# Tuning a minibinder against a Serratia fimbrial protein

The starting design is a 66-residue minibinder that lays one strand between strands of its target, a fimbrial protein from Serratia. Backbone hydrogen bonds hold this strand along both edges, while hydrophobic side chains reach into the target's core. A loop then leads to two helices that rest against the neighbouring surface.

Target sequence: MGQNMISLGGLLMTLLVASSWVGAAENFKLHGALVAEPCSLEAGDESIELDFGSVVDKYLYQHQRTNSKAFSLRLADCDTSLGKTVKISFGGVESLALPGLLALTDGSLAKGIAVGFETSAGQTLGLNAWSPREALINGDNTVALQAYIQAEPDAIANRNILLGTFYAIATFSLQYE

Starting design: QRILTYLLIIHGVPPPYPNGKIPPVTDEQYKSLKKELKEVTKDESEEEKERLKKAFEKIMKKMKKQ

All structures and outcomes here are computed, not measured. Each design is compared with the reference, the best design so far, and its changes carry forward only if it becomes the new reference.

## The loops flanking the strand

Design 1 changes Val13 to Ala just past the binder's strand, where valine forms backbone hydrogen bonds with target Gly53 and Val55. How does this alter predicted binding?

Result: It boosts predicted binding, and this design becomes the reference. Ala13 keeps those bonds and adds contact with target Thr165. A side chain without valine's branch beside the backbone may settle more easily here.

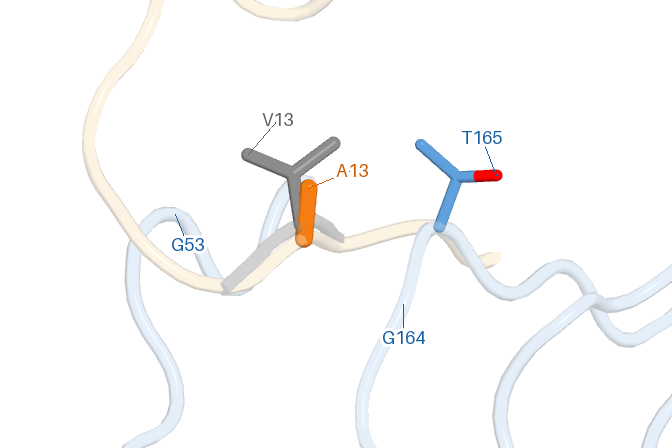
Val13 to Ala near target Gly53, Gly164 and Thr165, with the old side chain gray, the new one orange and target residues blue. In every panel, a dashed line is a polar contact in that particular model; a bond that most other predictions lack is treated as absent in the text.

Design 2 changes Ala13 to Pro, replacing the residue that bonds to target Gly53 and Val55 and touches Thr165. Is modelled binding diminished or enhanced?

Result: Modelled binding is diminished. Pro13 loses the backbone bonds, and binder Arg2 loses its salt bridge to target Glu37. Proline has no amide hydrogen to donate and restricts the backbone, which probably spoils the pairing.

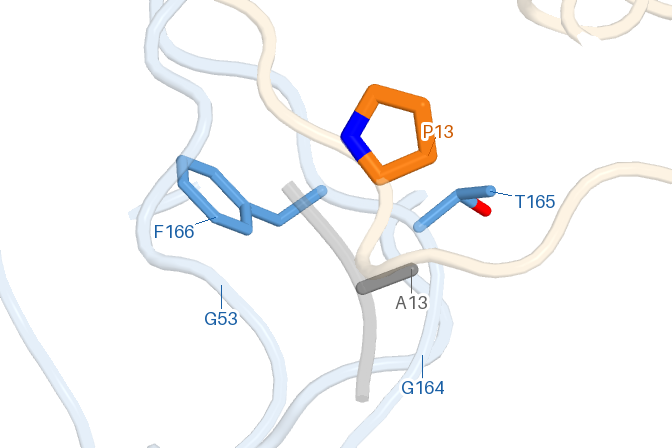
Ala13 to Pro beside target Gly53, Gly164, Thr165 and Phe166.

Design 3 changes Ile3 to Met ahead of the strand, where isoleucine leans on target Trp130 and Gln175. Is it predicted to outperform the reference at binding?

Result: No, they are predicted to perform alike. Met3 reaches the same partners, suggesting that this surface accepts more than one hydrophobic shape.

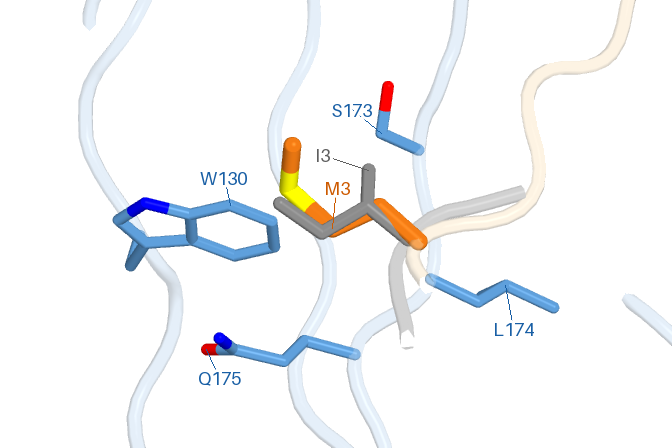
Ile3 to Met near target Trp130 and Gln175.

## The strand and its surroundings

Design 4 combines Tyr6 to Phe, Ala13 to Gln, Pro23 to Leu and Leu33 to Ile. Binder Tyr6 lies against target Leu41, Glu46, Phe172 and Leu174. Binder Ala13 and Pro23 touch target Thr165, and the leucine meets target Thr105 and Tyr167. What is the computed verdict?

Result: Neutral. Each replacement retains those partners. The hydroxyl of binder Tyr6 looks dispensable, although opposing effects could cancel within the group.

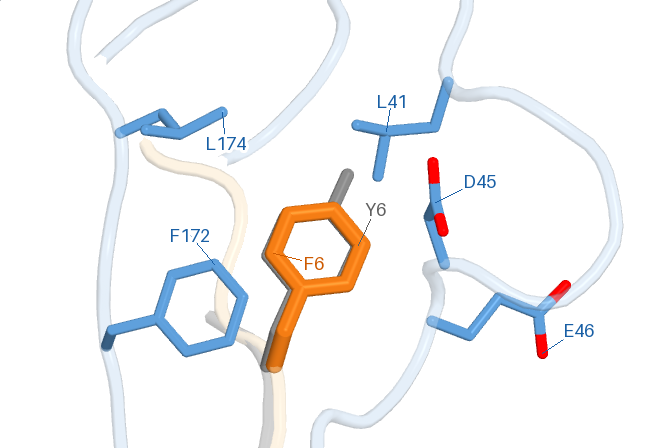
Tyr6 to Phe among target Leu41, Glu46, Phe172 and Leu174.

Design 5 changes Gln1 to Tyr, Ile3 to Thr, Tyr6 to Lys and Leu8 to Tyr. The glutamine hydrogen-bonds to target Glu177, the isoleucine touches target Trp130, and the original tyrosine lies against target Phe172 and Leu174. Binder Leu8 sits among target Ile48, Phe90, Phe117, Ala170 and Phe172. Will the binder be predicted to engage more strongly?

Result: No, less strongly in the model. Lys6 keeps its backbone pairing but loses side-chain contact with target Phe172 and Leu174. Tyr8 reaches target Phe71 and Leu73 in place of Phe117, and both N-terminal replacements switch partners. Disturbed hydrophobic packing is plausible, but no single change can be blamed.

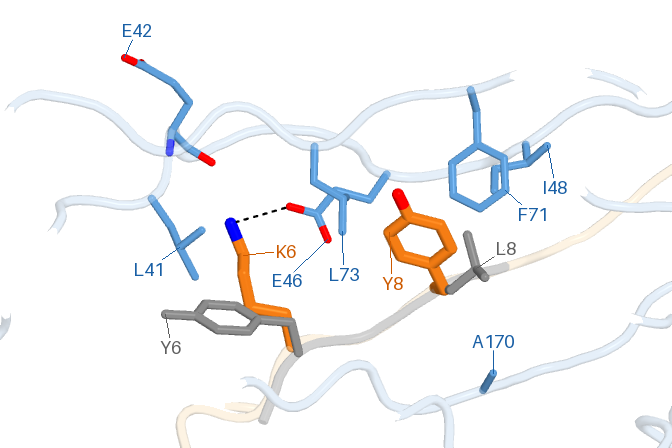
Leu8 to Tyr and Tyr6 to Lys near target Leu41, Glu46, Ile48, Phe71 and Leu73.

Design 6 combines Ile9 to Thr, Ile10 to Arg, Leu33 to His and Glu36 to Ile. Binder Ile9 touches target Ile169, while binder Ile10 reaches target Phe52, Val115 and Phe117. Both helix residues, Leu33 and Glu36, contact target Thr105. What happens to predicted binding?

Result: Predicted binding erodes sharply, and the binder can no longer be placed reliably. Putting a charged arginine into a hydrophobic pocket is a likely contributor, though it is not tested alone.

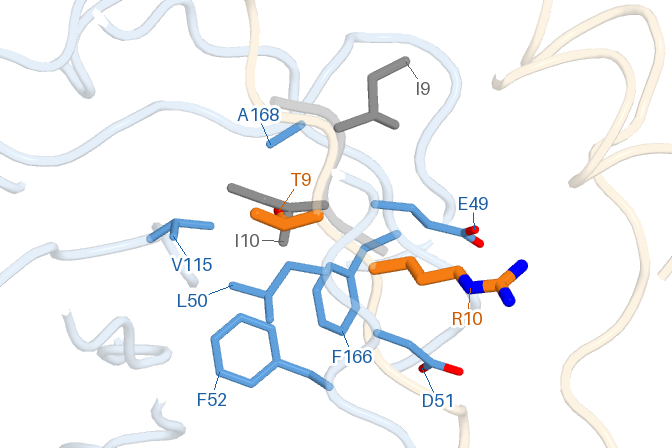
Ile10 to Arg and Ile9 to Thr, laid onto the earlier design's pose, near target Leu50, Phe52, Val115 and Ala168.

Design 7 changes Leu7 to Trp, Ile10 to Val, Gly12 to Gln and Met63 to Asn. In that order, the old residues touch target Ser47, fill the pocket by target Phe52, pair with the backbone of target Phe166, and rest on target Glu49 and Tyr167. Is expected binding enhanced or diminished?

Result: Expected binding is greatly diminished. With no dependable arrangement of the complex, the new contacts cannot be read. Crowding at the former glycine and an underfilled pocket are both possibilities.

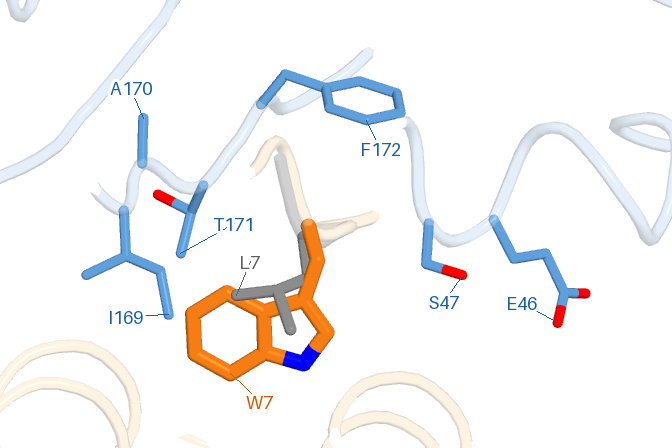
Leu7 to Trp with target Glu46, Ser47, Ile169 and Thr171.

Design 8 changes only Gln1 to Tyr, replacing the binder residue that hydrogen-bonds to target Glu177. Does it outperform the reference in modelled binding?

Result: No, the two perform alike in the model. Tyr1 merely grazes target Gln175, so the terminal hydrogen bond seems to contribute little. This change alone is unlikely to explain design 5.

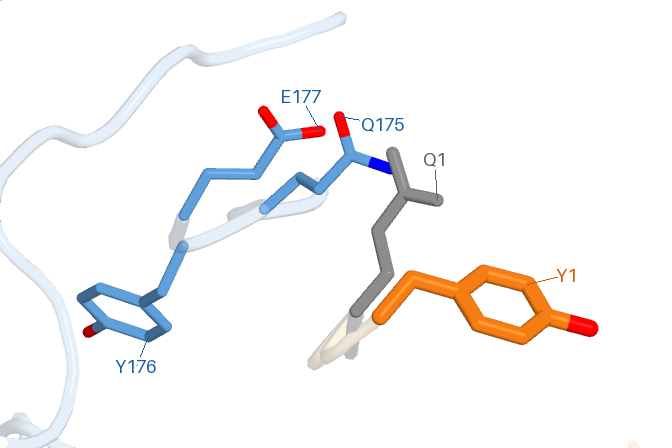
Gln1 to Tyr beside target Gln175, Tyr176 and Glu177.

## The helix face and the strand beside it

Design 9 changes Leu33 to Asn in the binder's first helix, where leucine rests against target Thr105 and Tyr167. What is the verdict on predicted binding?

Result: Beneficial by a large margin, making this the new reference. Asn33 hydrogen-bonds to target Thr105 and touches Tyr167 and Ile169. Binder Ser32 gains hydrogen bonds to the backbone of target Asp106 and Gly107, although binder Gln29 and Glu36 lose theirs to target Tyr167 and Thr105. A compact polar side chain may let the helix sit more snugly against this target loop.

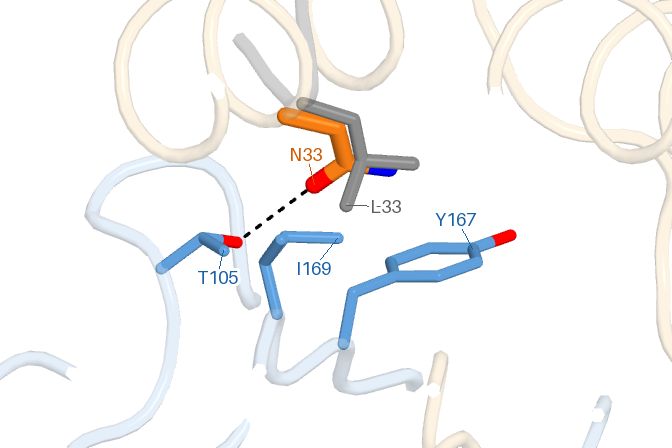
Leu33 to Asn with target Thr105, Tyr167 and Ile169.

Design 10 combines Tyr6 to Gln, Ile10 to Val, Gly12 to Glu and Val40 to Asn. The tyrosine covers target Leu41 and Phe172, and the isoleucine sits among target Leu50, Phe52 and Val115. The glycine pairs with target Phe166, while binder Val40 meets target Gly92 and Ala170. Will the modelled binder engage more strongly?

Result: No, far less strongly, by prediction. Gln6, Val10 and Asn40 only skim the target, and Glu12 touches target Ser54. All the changed strand positions lose their backbone pairing, suggesting that the combination unseats the strand.

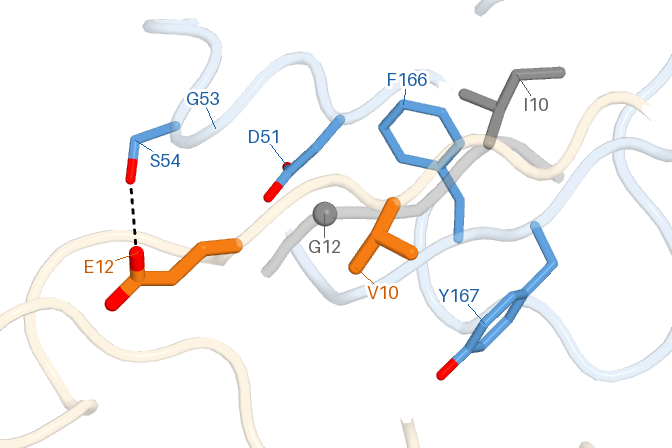
Ile10 to Val and Gly12 to Glu, with the old binder laid onto the new pose, near target Asp51, Ser54, Phe166 and Tyr167.

Design 11 changes Leu8 to Met, Ala13 to Leu, Asn33 to Ser and Glu39 to Gln. The old residues respectively fill the pocket by target Phe90, touch target Thr165, hydrogen-bond to target Thr105 and contact target Val93. How does computed binding respond?

Result: Computed binding erodes severely. Met8 still fills its pocket, but Leu13 loses target Thr165, and Ser33 and Gln39 make little contact. Binder Ser32 also loses its bonds to the target loop. Serine may be too short to stand in for asparagine, though the other changes could share responsibility.

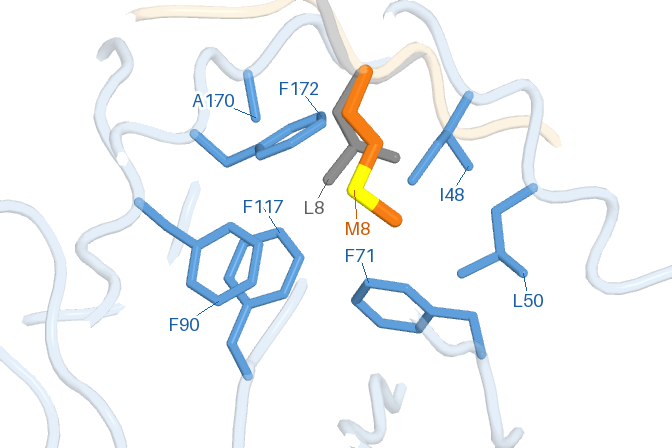
Leu8 to Met among target Ile48, Leu50, Phe71, Phe90, Phe117 and Phe172.

Design 12 combines Arg2 to Met, Ile3 to Thr, Ile9 to Arg and Ala13 to Leu. Binder Arg2 forms a salt bridge with target Glu37, while binder Ile3 and Ala13 touch target Trp130 and Thr165, respectively. Binder Ile9 pairs with target Ile48 and Leu50 and leans on Ile169. Is predicted binding diminished or enhanced?

Result: Predicted binding is heavily diminished, and no trustworthy placement emerges. A charge beside target Ile169 or removal of the salt bridge could contribute, but these effects cannot be separated.

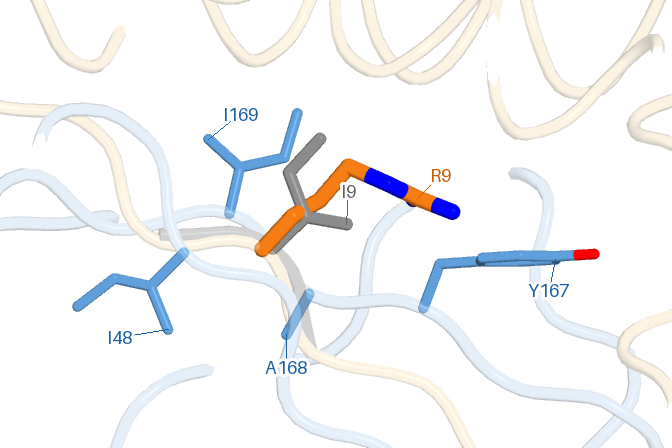
Ile9 to Arg with target Ile48, Tyr167, Ala168 and Ile169.

## Along the strand and out to the edges

Design 13 changes only Leu8 to Glu, where leucine is enclosed by target Ile48, Phe90, Phe117, Ala170 and Phe172. Is it expected to outperform the reference at binding?

Result: No, it is expected to underperform by a wide margin, and its position on the target becomes uncertain. The likely reason is the cost of stripping water from a carboxylate and burying it among nonpolar side chains.

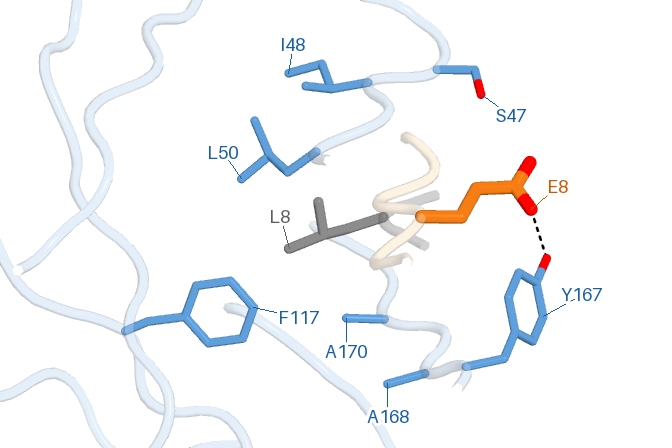
Leu8 to Glu near target Ile48, Leu50, Phe117 and Ala170.

Design 14 changes His11 to Ala. The histidine hydrogen-bonds to target Glu49, touches Asp51 and Tyr167, and pairs through its backbone with target Leu50 and Phe52. What is the modelled verdict?

Result: Neutral. Ala11 gives up target Glu49 and Asp51 but retains Tyr167 and the backbone pairing. The main chain appears to do most of the work here.

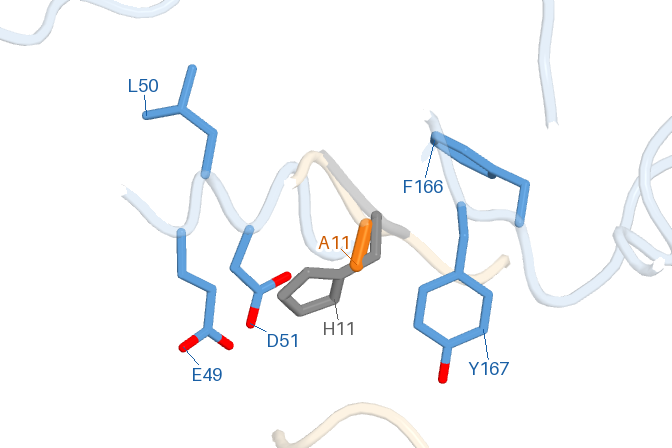
His11 to Ala beside target Glu49, Leu50, Asp51 and Tyr167.

Design 15 combines Ile3 to Val, Leu4 to Met, Pro14 to Ser and Ala55 to Asp. The isoleucine touches target Trp130 and Gln175, and the leucine meets target Glu37 while pairing with Leu174. The proline rests on target Leu163 and Gly164, and the alanine scarcely reaches target Ser47. Will the binder be predicted to engage more strongly?

Result: Yes, more strongly in the model, and this becomes the reference. Val3 and Met4 keep the same partners. Ser14 adds a hydrogen bond to the backbone of target Gly164, and binder Asp55 settles against target Ser47. These new contacts may explain the gain, but neither change is isolated.

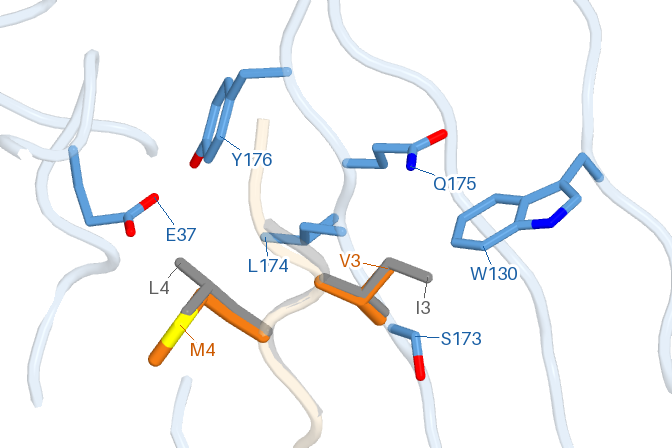
Leu4 to Met and Ile3 to Val near target Glu37, Trp130, Leu174 and Gln175.

Design 16 changes Met4 to Leu, where methionine contacts target Glu37 and pairs with Leu174. What does this do to predicted binding?

Result: It leaves predicted binding about as it is, so Met4 stays. Leu4 makes the same contacts, suggesting that the previous gain comes from one or more of the other three changes.

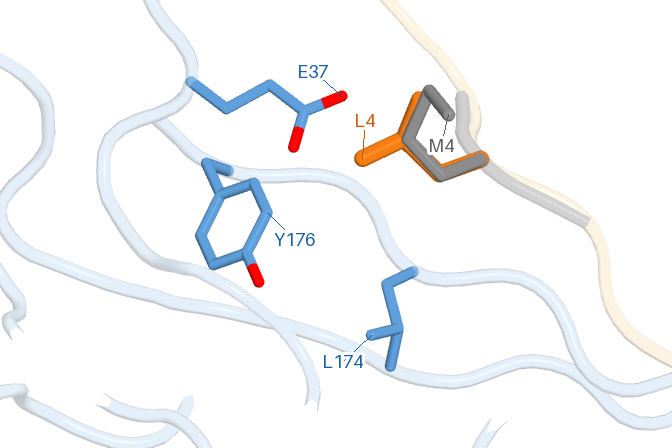
Met4 to Leu beside target Glu37, Leu174 and Tyr176.

## The whole interface

Design 15 is the best overall, with a confidently modelled interface and far better predicted binding than the start. It carries Ile3 to Val, Leu4 to Met, Val13 to Ala, Pro14 to Ser, Leu33 to Asn and Ala55 to Asp.

Final design: QRVMTYLLIIHGASPPYPNGKIPPVTDEQYKSNKKELKEVTKDESEEEKERLKKDFEKIMKKMKKQ

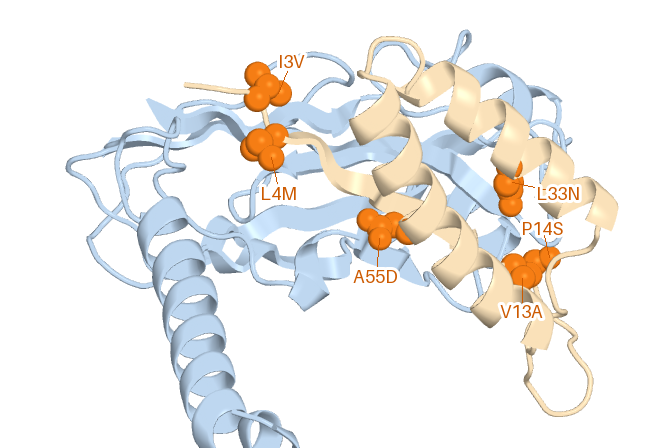
The final complex, with the target pale blue, the binder pale orange and side chains that differ from the start as orange spheres.

The predictions favor a binder strand paired along both edges, with hydrophobic side chains facing the target's core. The evidence is clearest for binder Leu8. Combined changes also support keeping an aromatic ring at position 6, isoleucines at 9 and 10, and glycine at 12.

Beyond the strand, they favor a small alanine that preserves backbone bonding at binder position 13, and an asparagine at 33 that hydrogen-bonds to target Thr105. Binder Val3, Ser14 and Asp55 are favored as a group, while positions 1, 3, 4 and 11 tolerate the single replacements tried.

The predictions argue against proline at binder position 13 and a buried negative charge at 8. With less certainty, they also disfavor charged side chains at 6, 9, 10 and 12, all of which appear only in designs with poorer predicted binding.